Q: The target is an addiction module antitoxin from Bacteroidota, and the binder is a nanobody.

Target sequence: MMNEDDESQEFLYTIIPTSIYKKELKKYKKQPKKFDKIEKIVQILMEKGSEGIPFDRYPHLLTGNYKGCMECHIEPDLLLIWKQYEEEKLIILNRVGTHSELFN

Starting nanobody: QVQLQESGGGLVQPGGSLTLSCAASGYTSSLIVMGWFRQAPGKENEGVAAISLEDGITTYADSVKGRFTISRDNAKDTVYLRMNSLKPEDTAIYYCASIDGSASDDSLFKYWGQGTQVTVSS

Predicted complex (target, then binder):
Amino acid sequence: MMNEDDESQEFLYTIIPTSIYKKELKKYKKQPKKFDKIEKIVQILMEKGSEGIPFDRYPHLLTGNYKGCMECHIEPDLLLIWKQYEEEKLIILNRVGTHSELFN
Amino acid sequence: QVQLQESGGGLVQPGGSLTLSCAASGYTSSLIVMGWFRQAPGKENEGVAAISLEDGITTYADSVKGRFTISRDNAKDTVYLRMNSLKPEDTAIYYCASIDGSASDDSLFKYWGQGTQVTVSS
């Protein structure tokens, strides 16, 4: 970022959470550290999309029931699943939770 | 405690190929991802490729897509990085790293190897 632009925010994507995501997020609202980590990743998605997720968060495409969705690790066992629609500049937040919660 | 040991680095001409290996030992049953990072002189560490030890799903940095392939063995204790069409900008120390699924650490990649040098030069 250049000098004065370092303070500006530019949002490339519209974020729409699913109803399931909203329910799952509620339990983290009482866990400030986890909630903050989730919000930071969602902010990156809003500003830059999937390409903005750092490699060390292990962002990757999913298969099976989540084919076409992306996933990353907020913590080793705290996952975020979303789907990016590039033409629409839209990101649907599908799920957030532990591996067992999301994949049974 | 987990130990990671890289091997397979060396000197190669532009356009050449090289395969790196990383063997994990110790308490490896909790590892869920293994991957490769690299650091060129004067540059920041950057991710290269990673693979899930659980389901084999891979991810790659854009700069290596189509040229590099990460894979794992059947025992899930060793991962490989096959590097094709090597370029001088691929010159770096390559580090193996892994995510421990049982950790609650802010840093996902917890275990790191000592690194192996790859030099691409004519």

What is the site like?

A: It centres on two target loops, Phe55 to Pro59 and Pro76 to Asp77, with neighbouring strands and helices, and mixes exposed rings with charged side chains. All structures and outcomes here are computed predictions, not laboratory measurements. Numbering is sequential along each chain, and each design is built on and compared with the best so far, called the reference.

Q: What does changing the binder's leucine 108 to tryptophan do?

A: The predicted effect is strongly negative. Leu108, in the CDR3 loop, nestles against the target's Arg57, His73, Glu75 and Pro76. With tryptophan, the model cannot place the nanobody reliably, suggesting that the double ring is too bulky here.

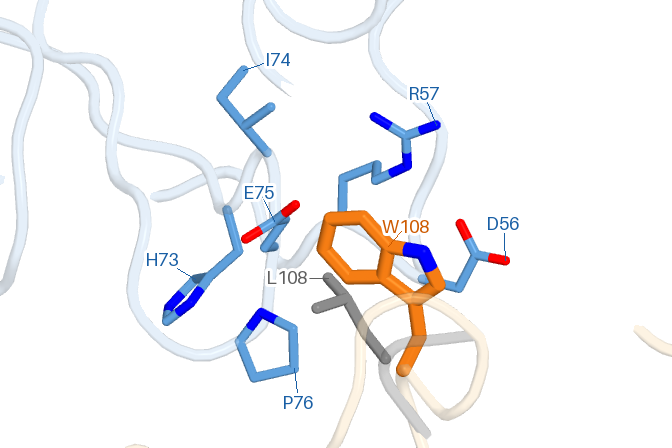
Leucine 108 (gray) to tryptophan (orange), with target residues including Arg57, His73 and Pro76 in blue. In every panel, a dashed line is a polar contact in that particular model; a bond that most other predictions lack is treated as absent in the text.

Q: And aspartate 105 to glycine, also in CDR3?

A: The predicted effect is neutral. Asp105 only grazes the target's Pro76, and glycine skims Lys37, Glu75 and Pro76, so the acid seems to contribute little. Elsewhere, binder Ser52 loses its packing against target Tyr58. The reference stays.

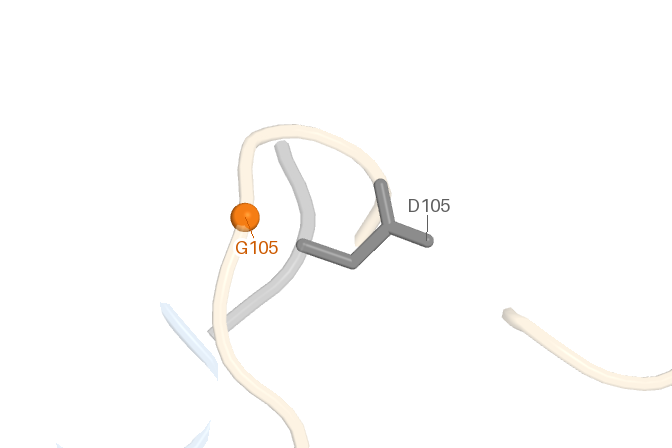
Aspartate 105 to glycine, with no target residue near enough to draw.

Q: What about isoleucine 57 to tryptophan, aspartate 100 to methionine and alanine 103 to tyrosine together?

A: That design is far inferior by the score. In CDR2, Ile57 makes a backbone hydrogen bond to target Tyr58 and rests against His60 and Leu62, while the two CDR3 residues merely brush Pro76. No dependable binding arrangement remains. Crowding is plausible, but no single mutation can be blamed.

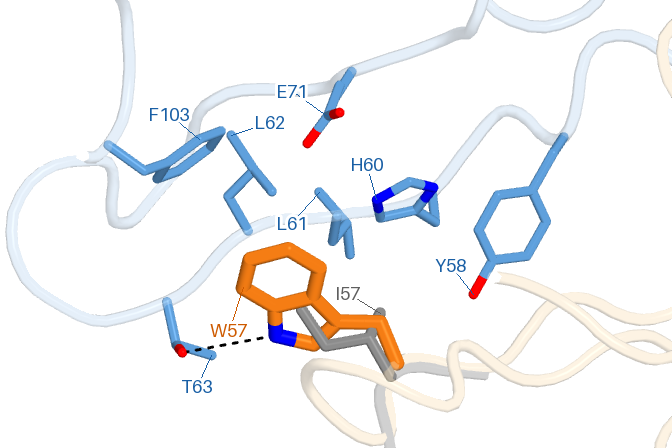
Isoleucine 57 to tryptophan, with target residues including Tyr58, His60 and Leu62.

Q: How about glycine 101 to arginine, alanine 103 to valine and leucine 108 to isoleucine?

A: This design is more likely to bind, by the model, and becomes the reference. Gly101 hardly reached the target, whereas the long, positive arginine forms a salt bridge with Asp77 and lies against His99. Position 103 still only brushes target Pro76, and Ile108 keeps Arg57 and Glu75 but loses packing with His73 and Pro76. The salt bridge is a plausible explanation, though these CDR3 mutations are not separated.

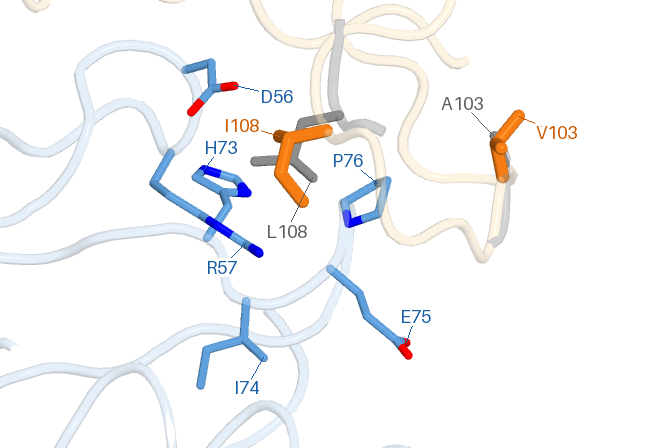
Leucine 108 to isoleucine and alanine 103 to valine, near target Arg57, Glu75 and Pro76.

Q: What follows from valine 33 to isoleucine, serine 52 to asparagine and aspartate 106 to tyrosine?

A: A large negative effect is predicted. Val33 in CDR1 leans on target Tyr58, Ser52 in CDR2 has a backbone hydrogen bond to it, and Asp106 in CDR3 pairs with target Lys37. The mutant has no trustworthy placement, so crowding around Tyr58 cannot be told apart from trouble at 106.

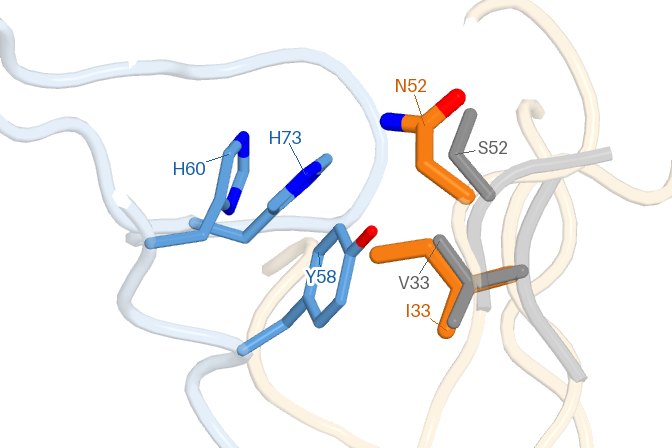
Valine 33 to isoleucine and serine 52 to asparagine, overlaid on the earlier pose beside target Tyr58, His60 and His73.

Q: And aspartate 106 to tryptophan alone?

A: It is superior by the score and is carried forward. The salt bridge to target Lys37 gives way to packing against Lys37, Lys40, Ile41 and Arg57, plus a backbone hydrogen bond to Arg57. Binder Ile108 also gains contact with target Asp56 and Pro76. Lysine and arginine have long hydrocarbon stems, which together with Ile41 probably make a good bed for a broad ring.

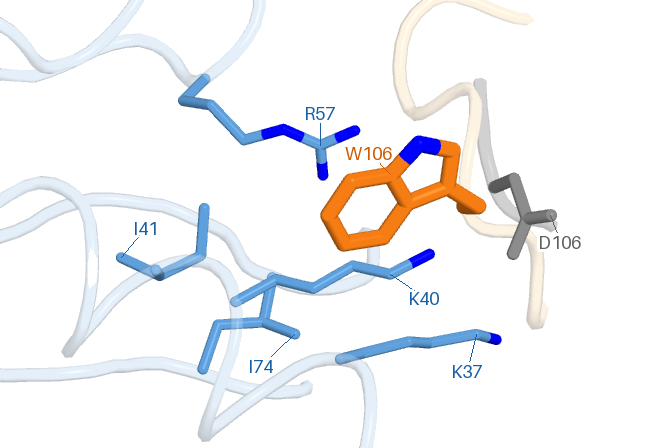
Aspartate 106 to tryptophan, among target Lys37, Lys40, Ile41, Arg57 and Ile74.

Q: What does aspartate 105 to glycine do on this reference?

A: The design is about as likely to bind, by the model, and Asp105 stays. Either residue only skims the target's Lys37 and Ile74 to Pro76. Binder Ser104 loses a hydrogen bond to target Glu75, at no evident cost.

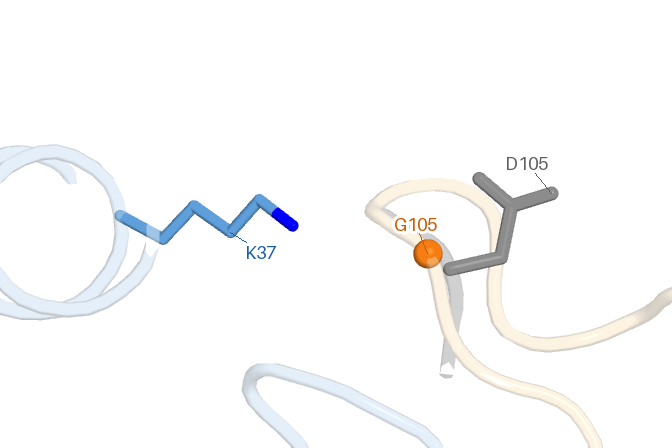
Aspartate 105 to glycine, beside target Lys37.

Q: What about phenylalanine 109 to isoleucine?

A: By the model, binding becomes far less likely. Phe109 in CDR3 lies against target Asp56, and with isoleucine the complex is no longer predicted with confidence. A branched side chain apparently cannot replace the flat ring, although both are hydrophobic.

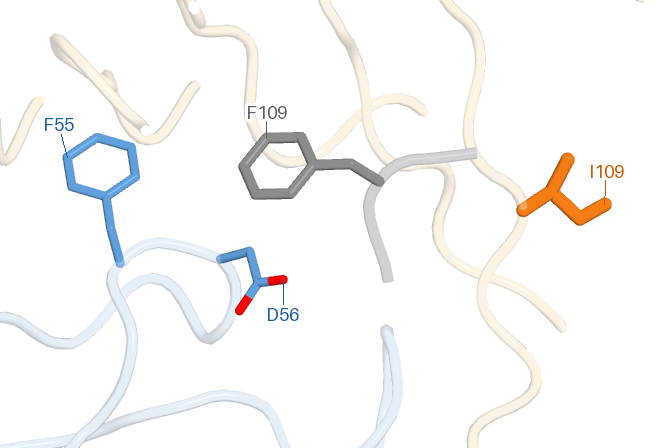
Phenylalanine 109 to isoleucine, overlaid on the earlier pose beside target Phe55 and Asp56.

Q: And isoleucine 32 to threonine, in CDR1?

A: The score is essentially level, so the reference stands. Ile32 has only glancing contact with target His73 and Pro76, and the smaller, polar threonine has none that persists. There seems to be little to lose here.

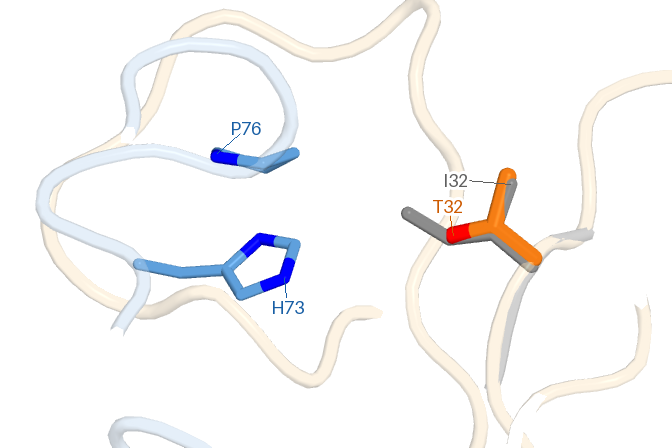
Isoleucine 32 to threonine, with target His73 and Pro76.

Q: How do aspartate 100 to isoleucine, arginine 101 to histidine and tryptophan 106 to glutamine fare?

A: Together they are far inferior by the score, and the nanobody's position becomes uncertain. Asp100 scarcely meets the target, but Arg101 pairs with its Asp77 and Trp106 covers the patch around Ile41. Histidine is shorter and mostly uncharged, and glutamine has no ring, so either could be responsible.

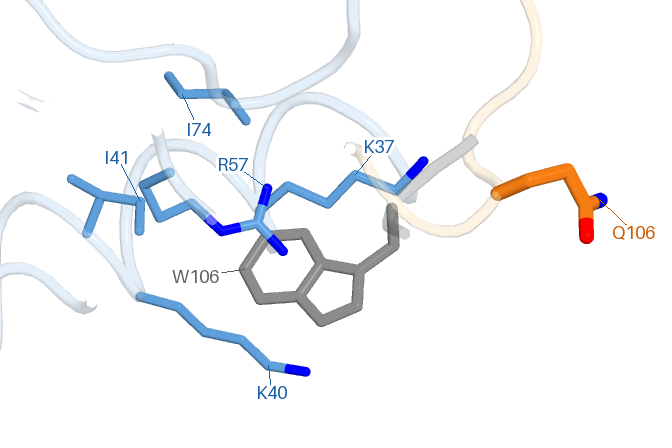
Tryptophan 106 to glutamine, overlaid on the earlier pose near target Lys37, Ile41 and Arg57.

Q: What about isoleucine 57 to valine?

A: No real change is predicted, and Ile57 is retained. Valine preserves both the backbone hydrogen bond to target Tyr58 and the contact with His60, so isoleucine's extra carbon appears dispensable.

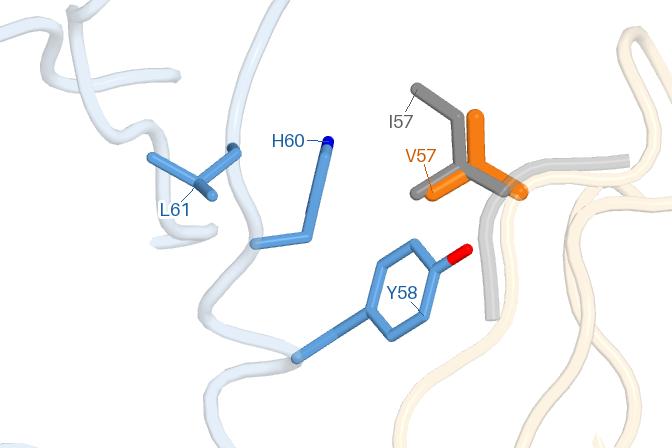
Isoleucine 57 to valine, with target Tyr58, His60 and Leu61.

Q: And glutamate 54 to lysine, in CDR2?

A: Its predicted effect is strongly negative. Glu54 only grazes target His99, and lysine makes no lasting contact, so the contacts do not explain the drop. Charge reversal might act over a longer range, but that is conjecture.

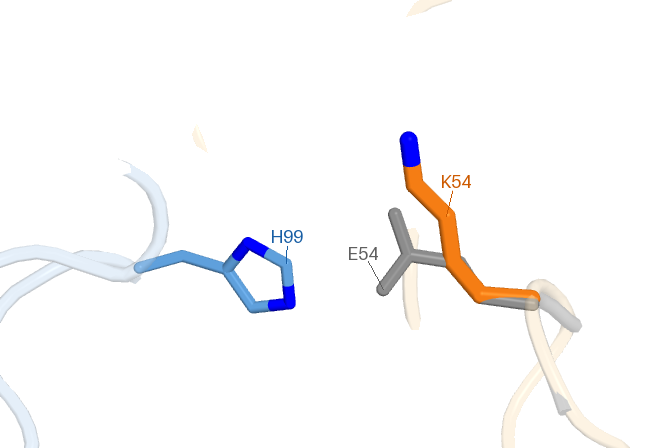
Glutamate 54 to lysine, near target His99.

Q: What happens with arginine 101 to aspartate, valine 103 to tyrosine and phenylalanine 109 to arginine?

A: The design is much less likely to bind, by the model, which finds no reliable fit. An acid replaces the salt-bridge partner of target Asp77 and may repel it, and the ring against target Asp56 is gone. Position 103, previously just brushing Pro76, also grows. Any of these could contribute.

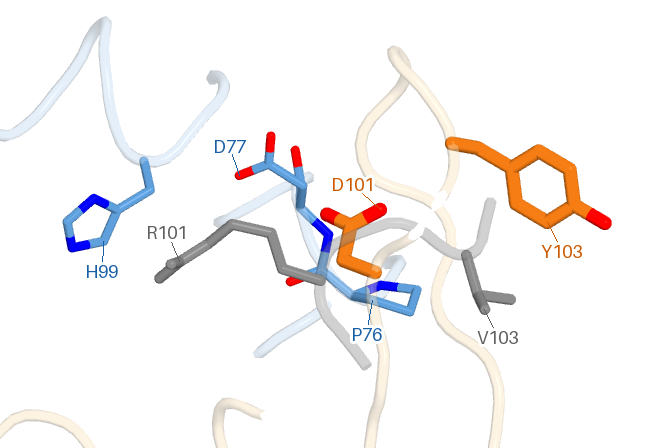
Arginine 101 to aspartate and valine 103 to tyrosine, overlaid on the earlier pose with target Pro76, Asp77 and His99.

Q: How about isoleucine 57 to valine, isoleucine 99 to valine and aspartate 100 to asparagine?

A: The result is inferior by the score. Yet Val57 keeps its contacts, Val99 in CDR3 still meets target Pro76, Asn100 still grazes it, and binder Ser52 regains packing with target Tyr58. Since Val57 alone is neutral, the smaller side chain at 99 or the lost charge at 100 may be the cause, though the contacts do not show why.

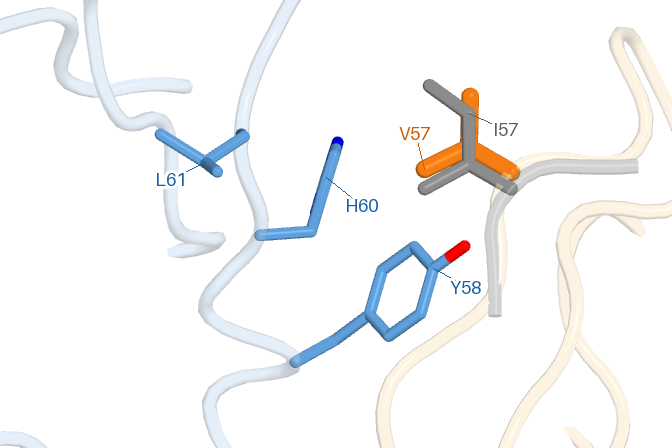
Isoleucine 57 to valine, beside target Tyr58, His60 and Leu61.

Q: And arginine 101 to proline?

A: Here the predicted effect is large and negative. Proline still touches target Asp77 but cannot form the salt bridge, which suggests that the charge pair matters. Its rigid backbone may also strain CDR3 in a way the original glycine does not.

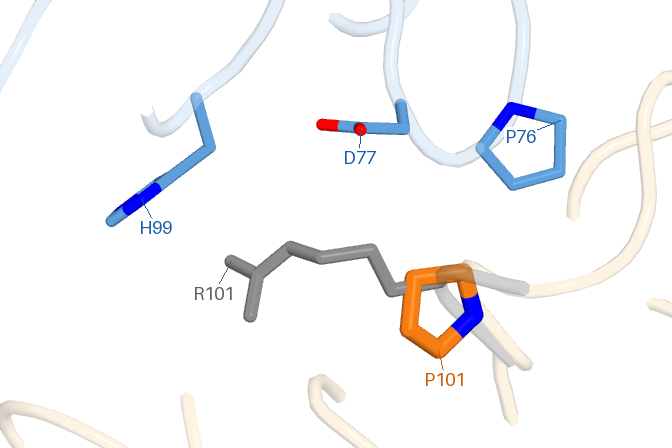
Arginine 101 to proline, with target Pro76, Asp77 and His99.

Q: What does phenylalanine 109 to tyrosine do?

A: It makes the design far inferior by the score. Tyrosine adds only a hydroxyl to the ring that rests on target Asp56, yet no convincing complex emerges. The spot may lack room for that group, or a hydrogen-bond partner for it.

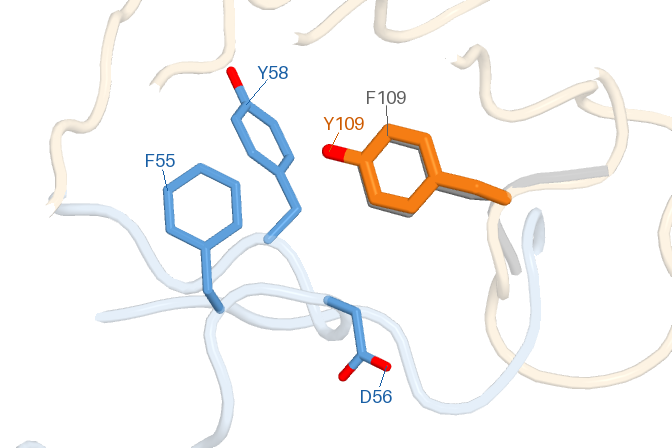
Phenylalanine 109 to tyrosine, overlaid on the earlier pose with target Phe55, Asp56 and Tyr58.

Q: And threonine 59 to isoleucine, isoleucine 108 to tyrosine and phenylalanine 109 to leucine?

A: Binding is much less likely, by the model, and the placement is unreliable. In the reference, Thr59 of CDR2 sits against target Phe55 and Tyr58, Ile108 against Asp56, Arg57, His73, Glu75 and Pro76, and Phe109 against Asp56. A large ring at 108 and the loss of Phe109 both echo earlier setbacks, so Ile59 cannot be judged.

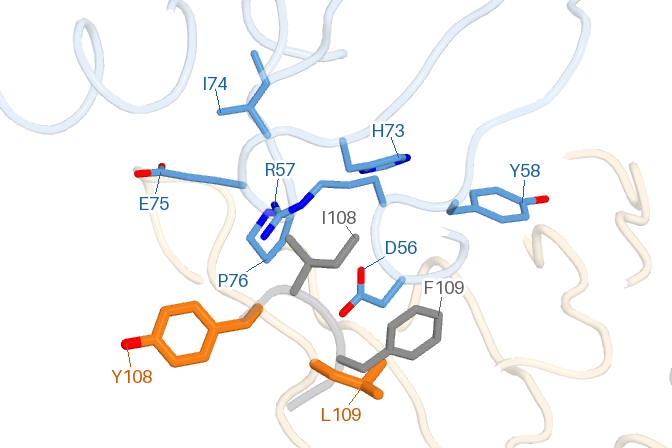
Isoleucine 108 to tyrosine and phenylalanine 109 to leucine, overlaid on the earlier pose near target Asp56, Arg57 and His73.

Q: What about serine 107 to asparagine, in CDR3?

A: The predicted effect is positive, making this the reference. Ser107 has no consistent contact with the target, and the longer asparagine only just reaches its Arg57. So faint a contact does not explain the gain, though asparagine might steady the loop between Trp106 and Ile108.

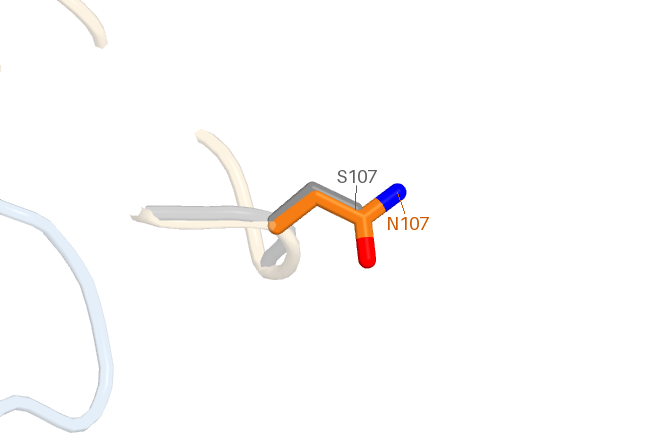
Serine 107 to asparagine, with no target residue close enough to show.

Q: Which design is best overall?

A: The one with Asn107, which also carries Arg101, Val103, Trp106 and Ile108. It is far superior to the start by the score, and its interface is predicted with confidence.

Its sequence: QVQLQESGGGLVQPGGSLTLSCAASGYTSSLIVMGWFRQAPGKENEGVAAISLEDGITTYADSVKGRFTISRDNAKDTVYLRMNSLKPEDTAIYYCASIDRSVSDWNIFKYWGQGTQVTVSS

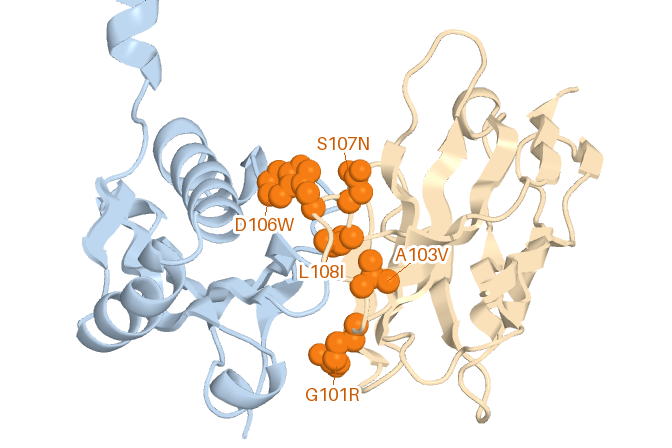
The whole final complex, with the target pale blue, the binder pale orange and side chains that differ from the start as orange spheres.

Q: So what does this target want from a binder?

A: The predictions favor keeping the surface around the target's Phe55 and Tyr58: the binder's compact Val33, Ala50, Ser52 and Thr59, its aromatic Phe37, and isoleucine or valine at 57.

In CDR3, they favor a long positive side chain at 101 for target Asp77, tryptophan at 106 for the patch around Lys37, Lys40 and Ile41, a medium-sized aliphatic residue at 108, and phenylalanine at 109 against Asp56. Asparagine is preferred to serine at 107. In support, Ile99 rests on target Pro76, and Ser104 hydrogen-bonds to target Lys34 and Glu75.

Binder positions 32 and 105 tolerate the mutations tried. The predictions argue against a bulky ring at 108, proline at 101, lysine at 54, and replacing Phe109 even with something as similar as tyrosine.